# Design review: a minibinder for a Hyphobacterium cupin domain-containing protein

Target sequence: MKTKVSITEKHALFDERWSPKIIAGLDNYDVKIAKVEGEFVWHKHDDEDEFFLVTKGRLRLELEARDDVVLDEGEIYVVPAGLQHRPVALPYAEIMMIERRGVVNTGDAGHERAVIAKRL

Starting binder: NEAAAEIIASLVARFRRLQPDEDEAVANMLAWMLQIYAQQFARENRGQRDPREFRRRLRAYLRERLVEFLRRNGLSRALRAFLRES

Backbone model:
């Protein structure tokens, strides 16, 4: 049963940086949040757009061959499929992402030290 | 795919062993990066039907991404140790 989700309350449940948590589902998409600090790595998603929303702090999205996009609290950007990008927190941000549910699952190994996004 | 989760967990555990003093945040960044790349690999290799060959190729691919991560982030001691154990 789906219920109202408070982003603020969900962020209070963890302290890990760069550890996305699933807080809701929408069809075959997961709504994820993360606490981020410093620089991530350049990457792309070949066949899906990636939605970013900043709920606290400031995030710079460095984009291949395009101007950087700086997101303040309350701002969104959708990185189109195939575009290389690198998120950079300035210096700390809380973000929300919407992504297709992954084909990688945890199986039994996920019970020990899950490296796949946990559902909160 | 359970293979990806096991490979990622193994690589992250190896990183923690080689860099016991590193911030947990760095290990989390590595894990998240490897998950992104594993998902991309799986999408690019949807046609591979041999689970053992898929796992072997995925492991090799993720090891290459780990090496690049270590090199790009200036983790020279970990890089040398990782390559030495390989």
């Amino acid at each position: 049963m789906k219920t109202k989700v408070s982003i603020t309350e969900k962020h209070a449940l963890f302290d890990e940086r760069w550890s996305p948590k699933i807080i809701a589902g929408l069809d075959n998409y997961d709504v994820k949040i993360a606490k981020v600090e410093g620089e991530f790595v350049w990457h792309k998603h070949d066949d899906e757009d990636e939605f970013f929303l900043v709920t606290k702090g400031r995030l710079r999205l460095e984009l291949e061959a395009r101007d950087d996009v700086v997101l303040d609290e309350g701002e969104i950007y959708v990185v189109p499929a195939g575009l290389q990008h690198r998120p950079v927190a300035l210096p700390y941000a809380e973000i929300m992402m919407i992504e297709r549910r992954g084909v990688v699952n945890t199986g039994d190994a996920g019970h020990e030290r899950a490296v796949i996004a946990k559902r909160l | 795919n359970e293979a990806a989760a096991e490979i990622i967990a193994s690589l992250v555990a190896r990183f923690r062993r080689l860099q016991p003093d590193e911030d947990e945040a760095v290990a989390n960044m590595l894990a998240w990066m490897l998950q992104i790349y594993a998902q991309q690999f799986a999408r690019e290799n949807r046609g591979q039907r041999d689970p053992r060959e898929f796992r072997r190729r995925l492991r090799a691919y993720l090891r290459e991404r780990l090496v690049e991560f270590l090199r790009r982030n200036g983790l020279s001691r970990a890089l040398r140790a990782f390559l030495r154990e390989s």

All structures and outcomes here were computed, not measured.

## Trp32Phe and Gln39Tyr

The first trial made Trp32Phe and Gln39Tyr; relative to the starting binder, predicted binding deteriorated sharply. On binder helix 2, Trp32 had nestled among target Trp18, Pro20, Ala34, Phe40 and Met97, while Gln39 met target Gly102. The variant could not be placed reliably. Phenylalanine may have underfilled that hydrophobic pocket, though either swap could have been responsible.

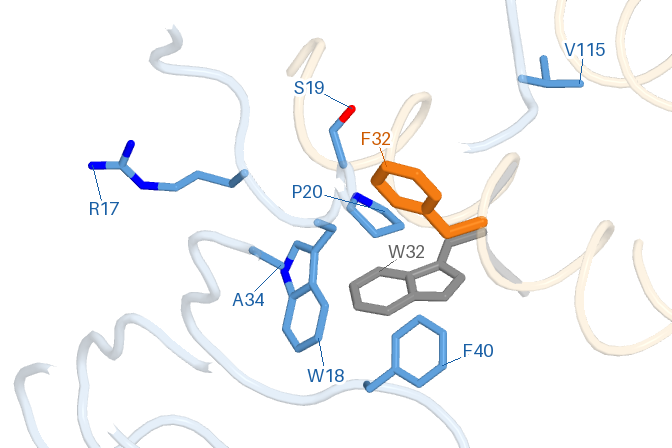
Trp32Phe overlaid on the earlier pose near target Trp18 and Phe40, with the old side chain gray, the new one orange and target residues blue. In every panel, a dashed line is a polar contact in that particular model; the text follows the consensus of the predictions, so the two can differ.

## Asn28Ile, Tyr37Phe and Arg46His

The prediction for Asn28Ile, Tyr37Phe and Arg46His was severely impaired binding, with no dependable pose. Binder Asn28 had hydrogen-bonded to the backbone of target Arg17 and rested on target Trp18, whereas the other two positions made little contact. Isoleucine's side chain cannot form that bond, a plausible cause.

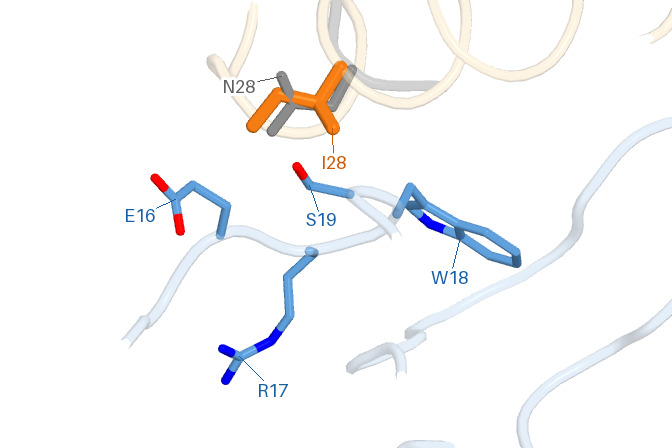
Asn28Ile overlaid on the earlier pose, beside target Arg17 and Trp18.

## Ala5Gln, Gln40Leu and Arg46Ser

In the Ala5Gln, Gln40Leu and Arg46Ser variant, the modelled interaction was weakened. Binder Ala5 had sat against target Thr106, and binder Gln40 had grazed target Lys44 and His45. The variant's placement was uncertain, leaving the cause unresolved.

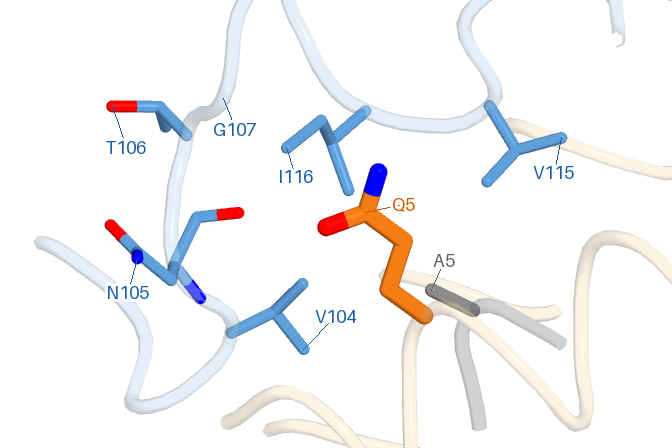
Ala5Gln near target Val104, Thr106 and Ile116.

## Met29Phe and Trp32Glu

Against the parent sequence (the best so far, still the start), Met29Phe with Trp32Glu lost heavily on predicted affinity. Both original residues had leaned on target Trp18 and Phe40, and no convincing pose remained. Burying a carboxylate there was probably costly, although that swap was not tested alone.

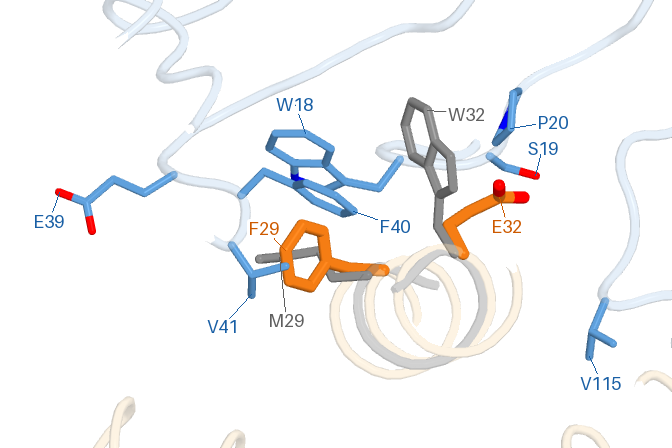
Trp32Glu and Met29Phe overlaid on the earlier pose, by target Trp18 and Phe40.

## Ala38Glu and Glu44Asn

Taking on Ala38Glu and Glu44Asn brought a large predicted loss of binding. Binder Ala38 had no consistent contact, and Glu44 lay near the like-charged target Asp46. Removing that repulsion might have helped, so the old contacts did not explain the loss, and new ones could not be assigned.

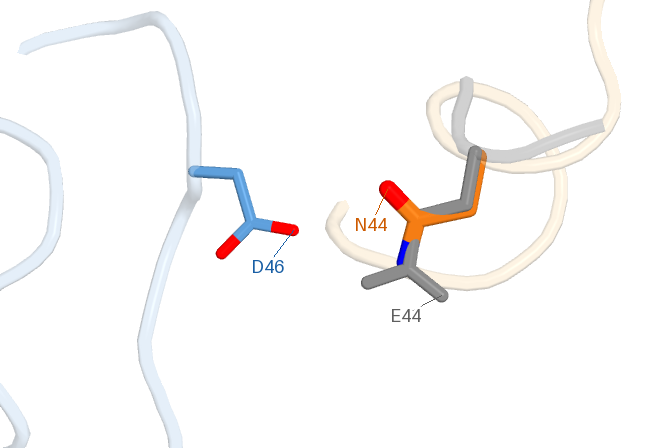
Glu44Asn overlaid on the earlier pose, near target Asp46.

## Ala9Glu and Asn28Tyr

With Ala9Glu and Asn28Tyr, the binder was expected to bind far less avidly, and its position became uncertain. Binder Ala9 had only brushed target Val115, so suspicion again fell on losing the Asn28 hydrogen bond to target Arg17.

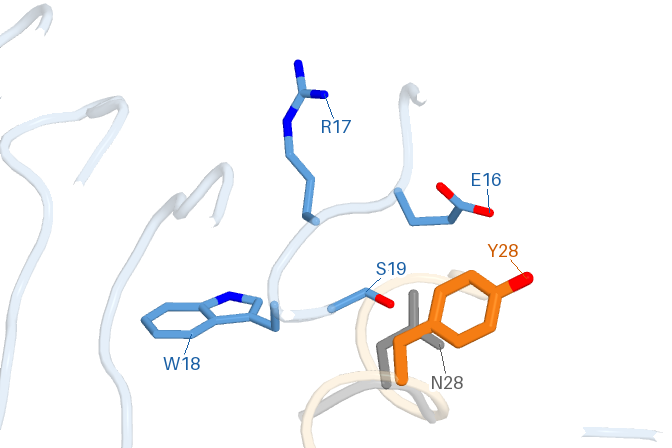
Asn28Tyr overlaid on the earlier pose, alongside target Arg17 and Trp18.

## Ala25Ser

This trial made Ala25Ser; relative to the parent sequence, predicted binding persisted about unchanged. Either residue only skimmed target Arg17 and Trp18, so the hydroxyl apparently added little. The swap was not kept.

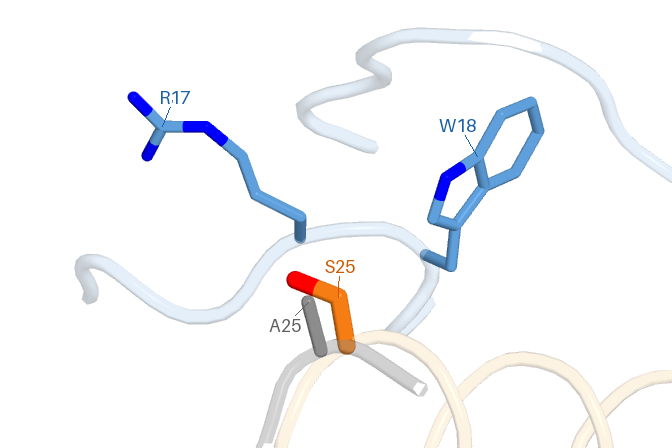
Ala25Ser beside target Arg17 and Trp18.

## Asn1His, Gln35Met and Arg43Asn

The prediction for Asn1His, Gln35Met and Arg43Asn was essentially unaltered binding. Binder His1 formed a backbone-to-backbone hydrogen bond with target Val103, position 35 moved from target Ile116 to Val104 and Val115, and Asn43 met target Asp47. Other packing appeared, but binder Phe69 left target Val41, perhaps offsetting the gains. The parent sequence stayed.

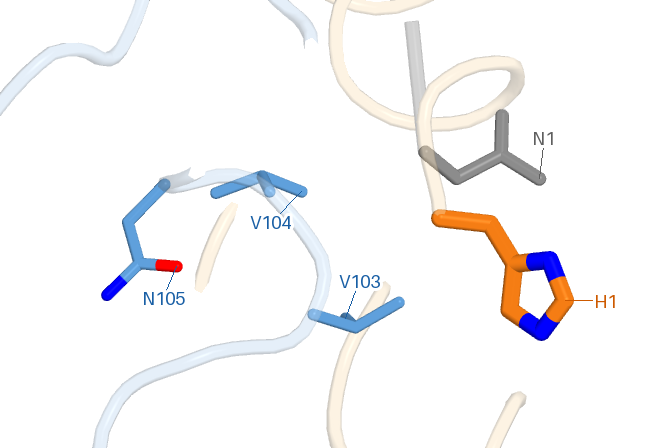
Asn1His near target Val103, Val104 and Asn105.

## Asn1Asp and Ala5Val

In the Asn1Asp and Ala5Val variant, the modelled interaction was strengthened. Binder position 1 remained peripheral, while position 5, on helix 1, exchanged target Thr106 for Ile116, a suitably hydrophobic partner for valine. Binder Gln40 also gained a hydrogen bond to the backbone of target Asp46. Either contact may have helped, and both swaps were carried forward.

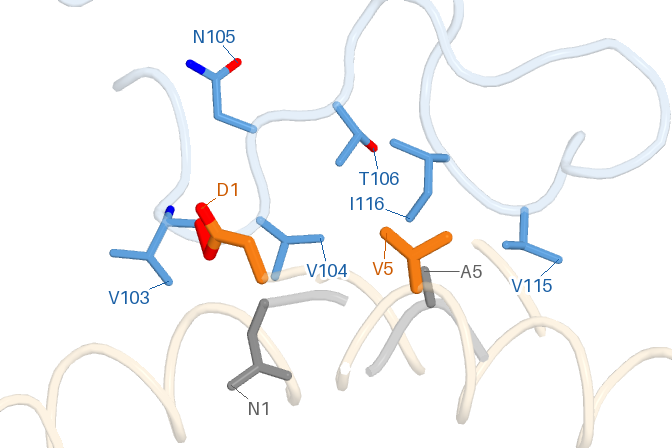
Ala5Val and Asn1Asp with target Val103, Thr106 and Ile116.

## Arg72Gln

Against the new parent sequence, Arg72Gln roughly tied on predicted affinity. The arginine, on binder helix 3, had lain against target Trp42, whereas glutamine only grazed target Val41 and Trp42. That packing seemed dispensable, and the swap was not adopted.

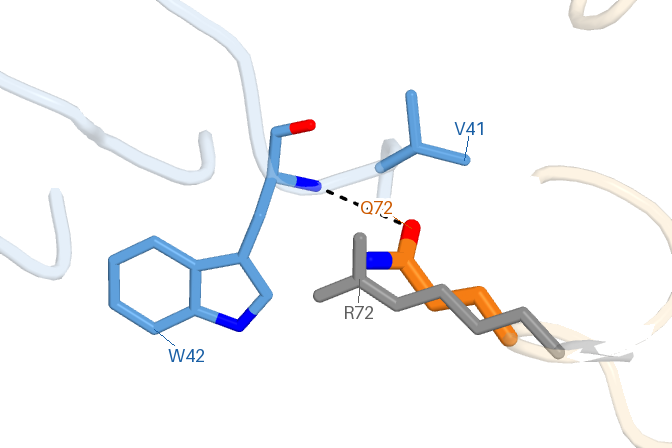
Arg72Gln next to target Val41 and Trp42.

## Asp1Leu, Trp32Ile and Gln40Arg

Introducing Asp1Leu, Trp32Ile and Gln40Arg brought a predicted loss of binding, with no trustworthy pose. Isoleucine lacks the broad ring that had filled the pocket, and binder Gln40 had hydrogen-bonded to the target backbone at Lys44 and Asp46. Either replacement could have mattered.

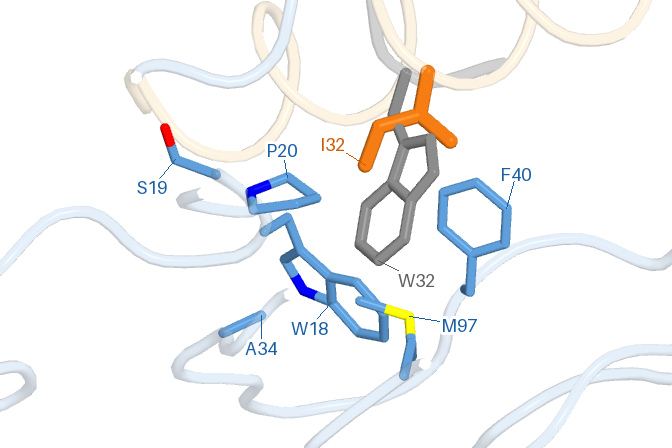
Trp32Ile among target Trp18, Pro20, Phe40 and Met97.

## Met33Ala and Leu58Ala

With Met33Ala and Leu58Ala, the binder was expected to bind more avidly, and both swaps were kept. Binder Ala33 still reached target Val41, while position 58 stayed off the interface. Binder Val5 replaced Ala4 and Gln39 against target Val104, and Gln40 lost its bond to the target Asp46 backbone. A smaller residue 33 may have eased crowding, but the contacts offered no clear explanation.

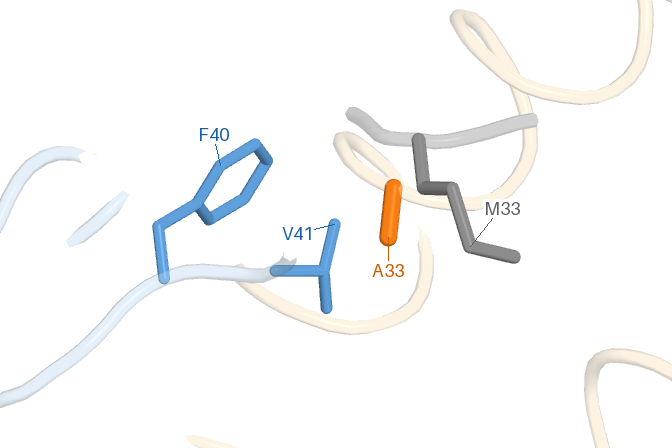
Met33Ala beside target Phe40 and Val41.

## Ile8Met and Asn28Phe

This trial paired Ile8Met with Asn28Phe; relative to the parent sequence, predicted binding fell steeply, leaving no reliable placement. Binder Ile8 had rested on target Val115. Like isoleucine and tyrosine, phenylalanine at position 28 removed the small amide that bonded to target Arg17, a suggestive pattern, although other swaps always accompanied it.

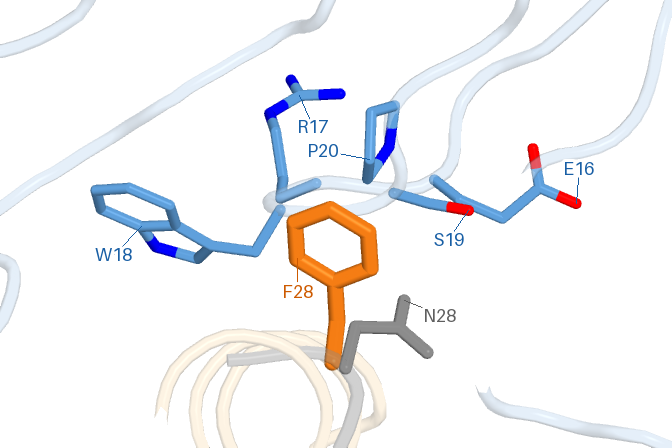
Asn28Phe overlaid on the earlier pose, near target Arg17 and Trp18.

## Tyr37Phe, Arg72Gln and Asn73Phe

The prediction for Tyr37Phe, Arg72Gln and Asn73Phe was improved binding, and all three were carried forward. These binder positions had made little or no contact in the parent sequence. Now Phe37 pressed on target Val41, Phe73 covered target Glu39 and Val41, and Gln72 hydrogen-bonded to the target Phe40 backbone. Arg72Gln alone had been neutral earlier, suggesting that the aromatic packing or the combination mattered.

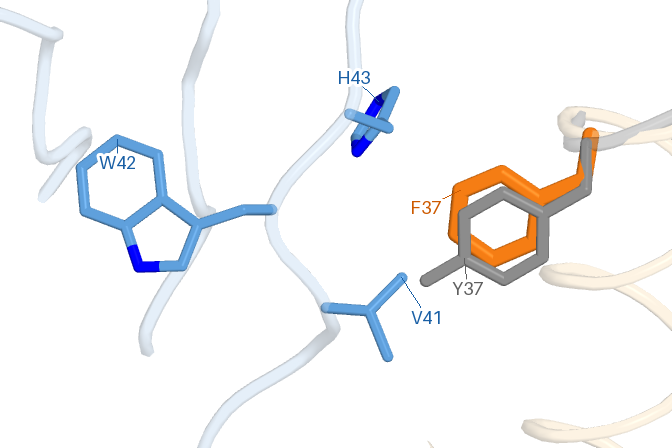
Tyr37Phe with target Val41, Trp42 and His43.

## Arg43His

In the Arg43His variant, the computed interaction was strengthened, and the swap was kept. The arginine had formed a salt bridge with target Asp47; the histidine instead lay against target Asp46. Binder Gln40 gained hydrogen bonds to both the backbone and side chain of target Asp46, which plausibly outweighed the lost charge pair.

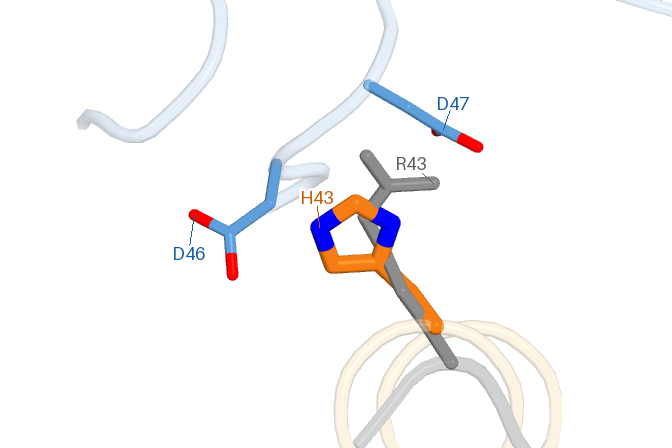
Arg43His beside target Asp46 and Asp47.

## Leu11Phe and Ile36Val

Against the parent sequence, Leu11Phe with Ile36Val won on predicted affinity, and both were retained. Binder Val36 kept isoleucine's contacts with target Phe40, His43 and His45, position 11 stayed off the interface, and binder Gln35 gained packing against target Val115. A snugger fit or altered packing within the binder could have explained the gain.

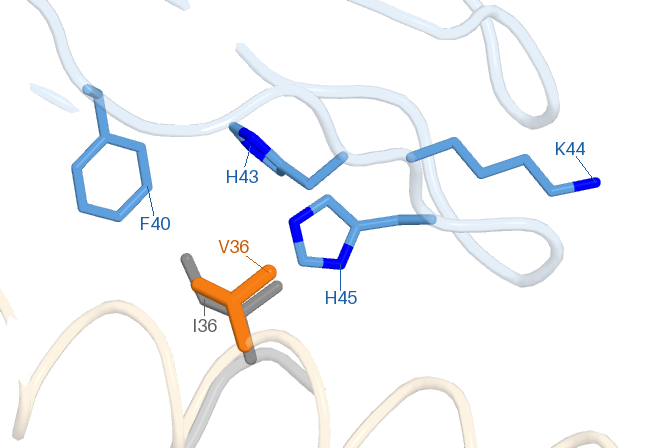
Ile36Val among target Phe40, His43 and His45.

## Asp1Glu and Ile8Leu

Taking on Asp1Glu and Ile8Leu brought a predicted loss of binding. Though conservative, the swaps lost contact with target Val103 and Val115, respectively. Binder Gln35 shifted from target Val115 to Ile116, losing a hydrogen bond, and binder Val36 left target Phe40. Side-chain length and branching apparently mattered here.

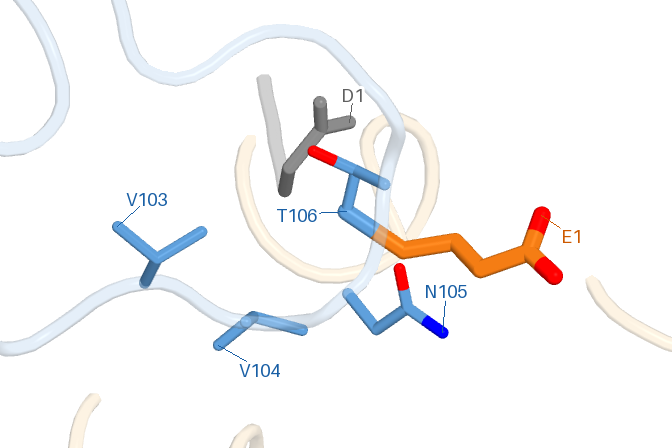
Asp1Glu near target Val103, Val104 and Asn105.

## Ala25Ser and Ala27Leu

With Ala25Ser and Ala27Leu, the binder was expected to bind less avidly. Binder position 25 still touched target Arg17 and position 27 still had no regular partner, so contacts did not explain the decline. The earlier neutrality of Ala25Ser pointed tentatively to Leu27, though the parent sequence had since changed.

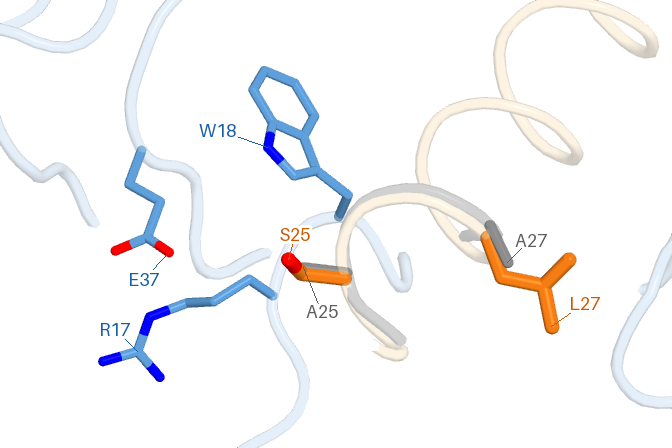
Ala25Ser and Ala27Leu with target Arg17, Trp18 and Glu37.

## The resulting design

The best design came from the Leu11Phe and Ile36Val trial and was predicted to bind far better than the start. It also carried Asn1Asp, Ala5Val, Met33Ala, Tyr37Phe, Arg43His, Leu58Ala, Arg72Gln and Asn73Phe, and its interface was modelled with confidence.

Final sequence: DEAAVEIIASFVARFRRLQPDEDEAVANMLAWALQVFAQQFAHENRGQRDPREFRRRARAYLRERLVEFLRQFGLSRALRAFLRES

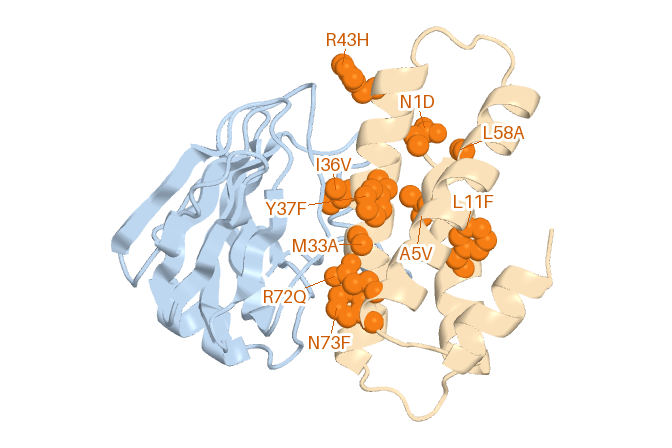
The final complex, with the target pale blue, the binder pale orange and side chains that differ from the start as orange spheres.

## What this target wants from a binder

The predictions favored an interface carried by binder helix 2: tryptophan at 32 in the hydrophobic pocket, Met29 beside it on target Trp18 and Phe40, and asparagine at 28 bonding to the target Arg17 backbone. They also favored compact nonpolar residues at 33 and 36, phenylalanines at 37 and 73 near target Val41 and Glu39, and glutamine at 72, though all arrived in combined swaps.

At the acidic target loop, Asp46 to Glu48, the predictions favored hydrogen-bonding glutamines at binder positions 39 and 40, and histidine over arginine at 43, the only gain traced to a single swap. Binder Asp1 suited target Val103, while Ile8 and Gln35 suited target Val115.

The predictions argued against replacing binder Trp32, putting bulky hydrophobic residues at 28, or assuming that conservative swaps at 1 and 8 are harmless. Every such variant fared worse, although none of those swaps was tested alone.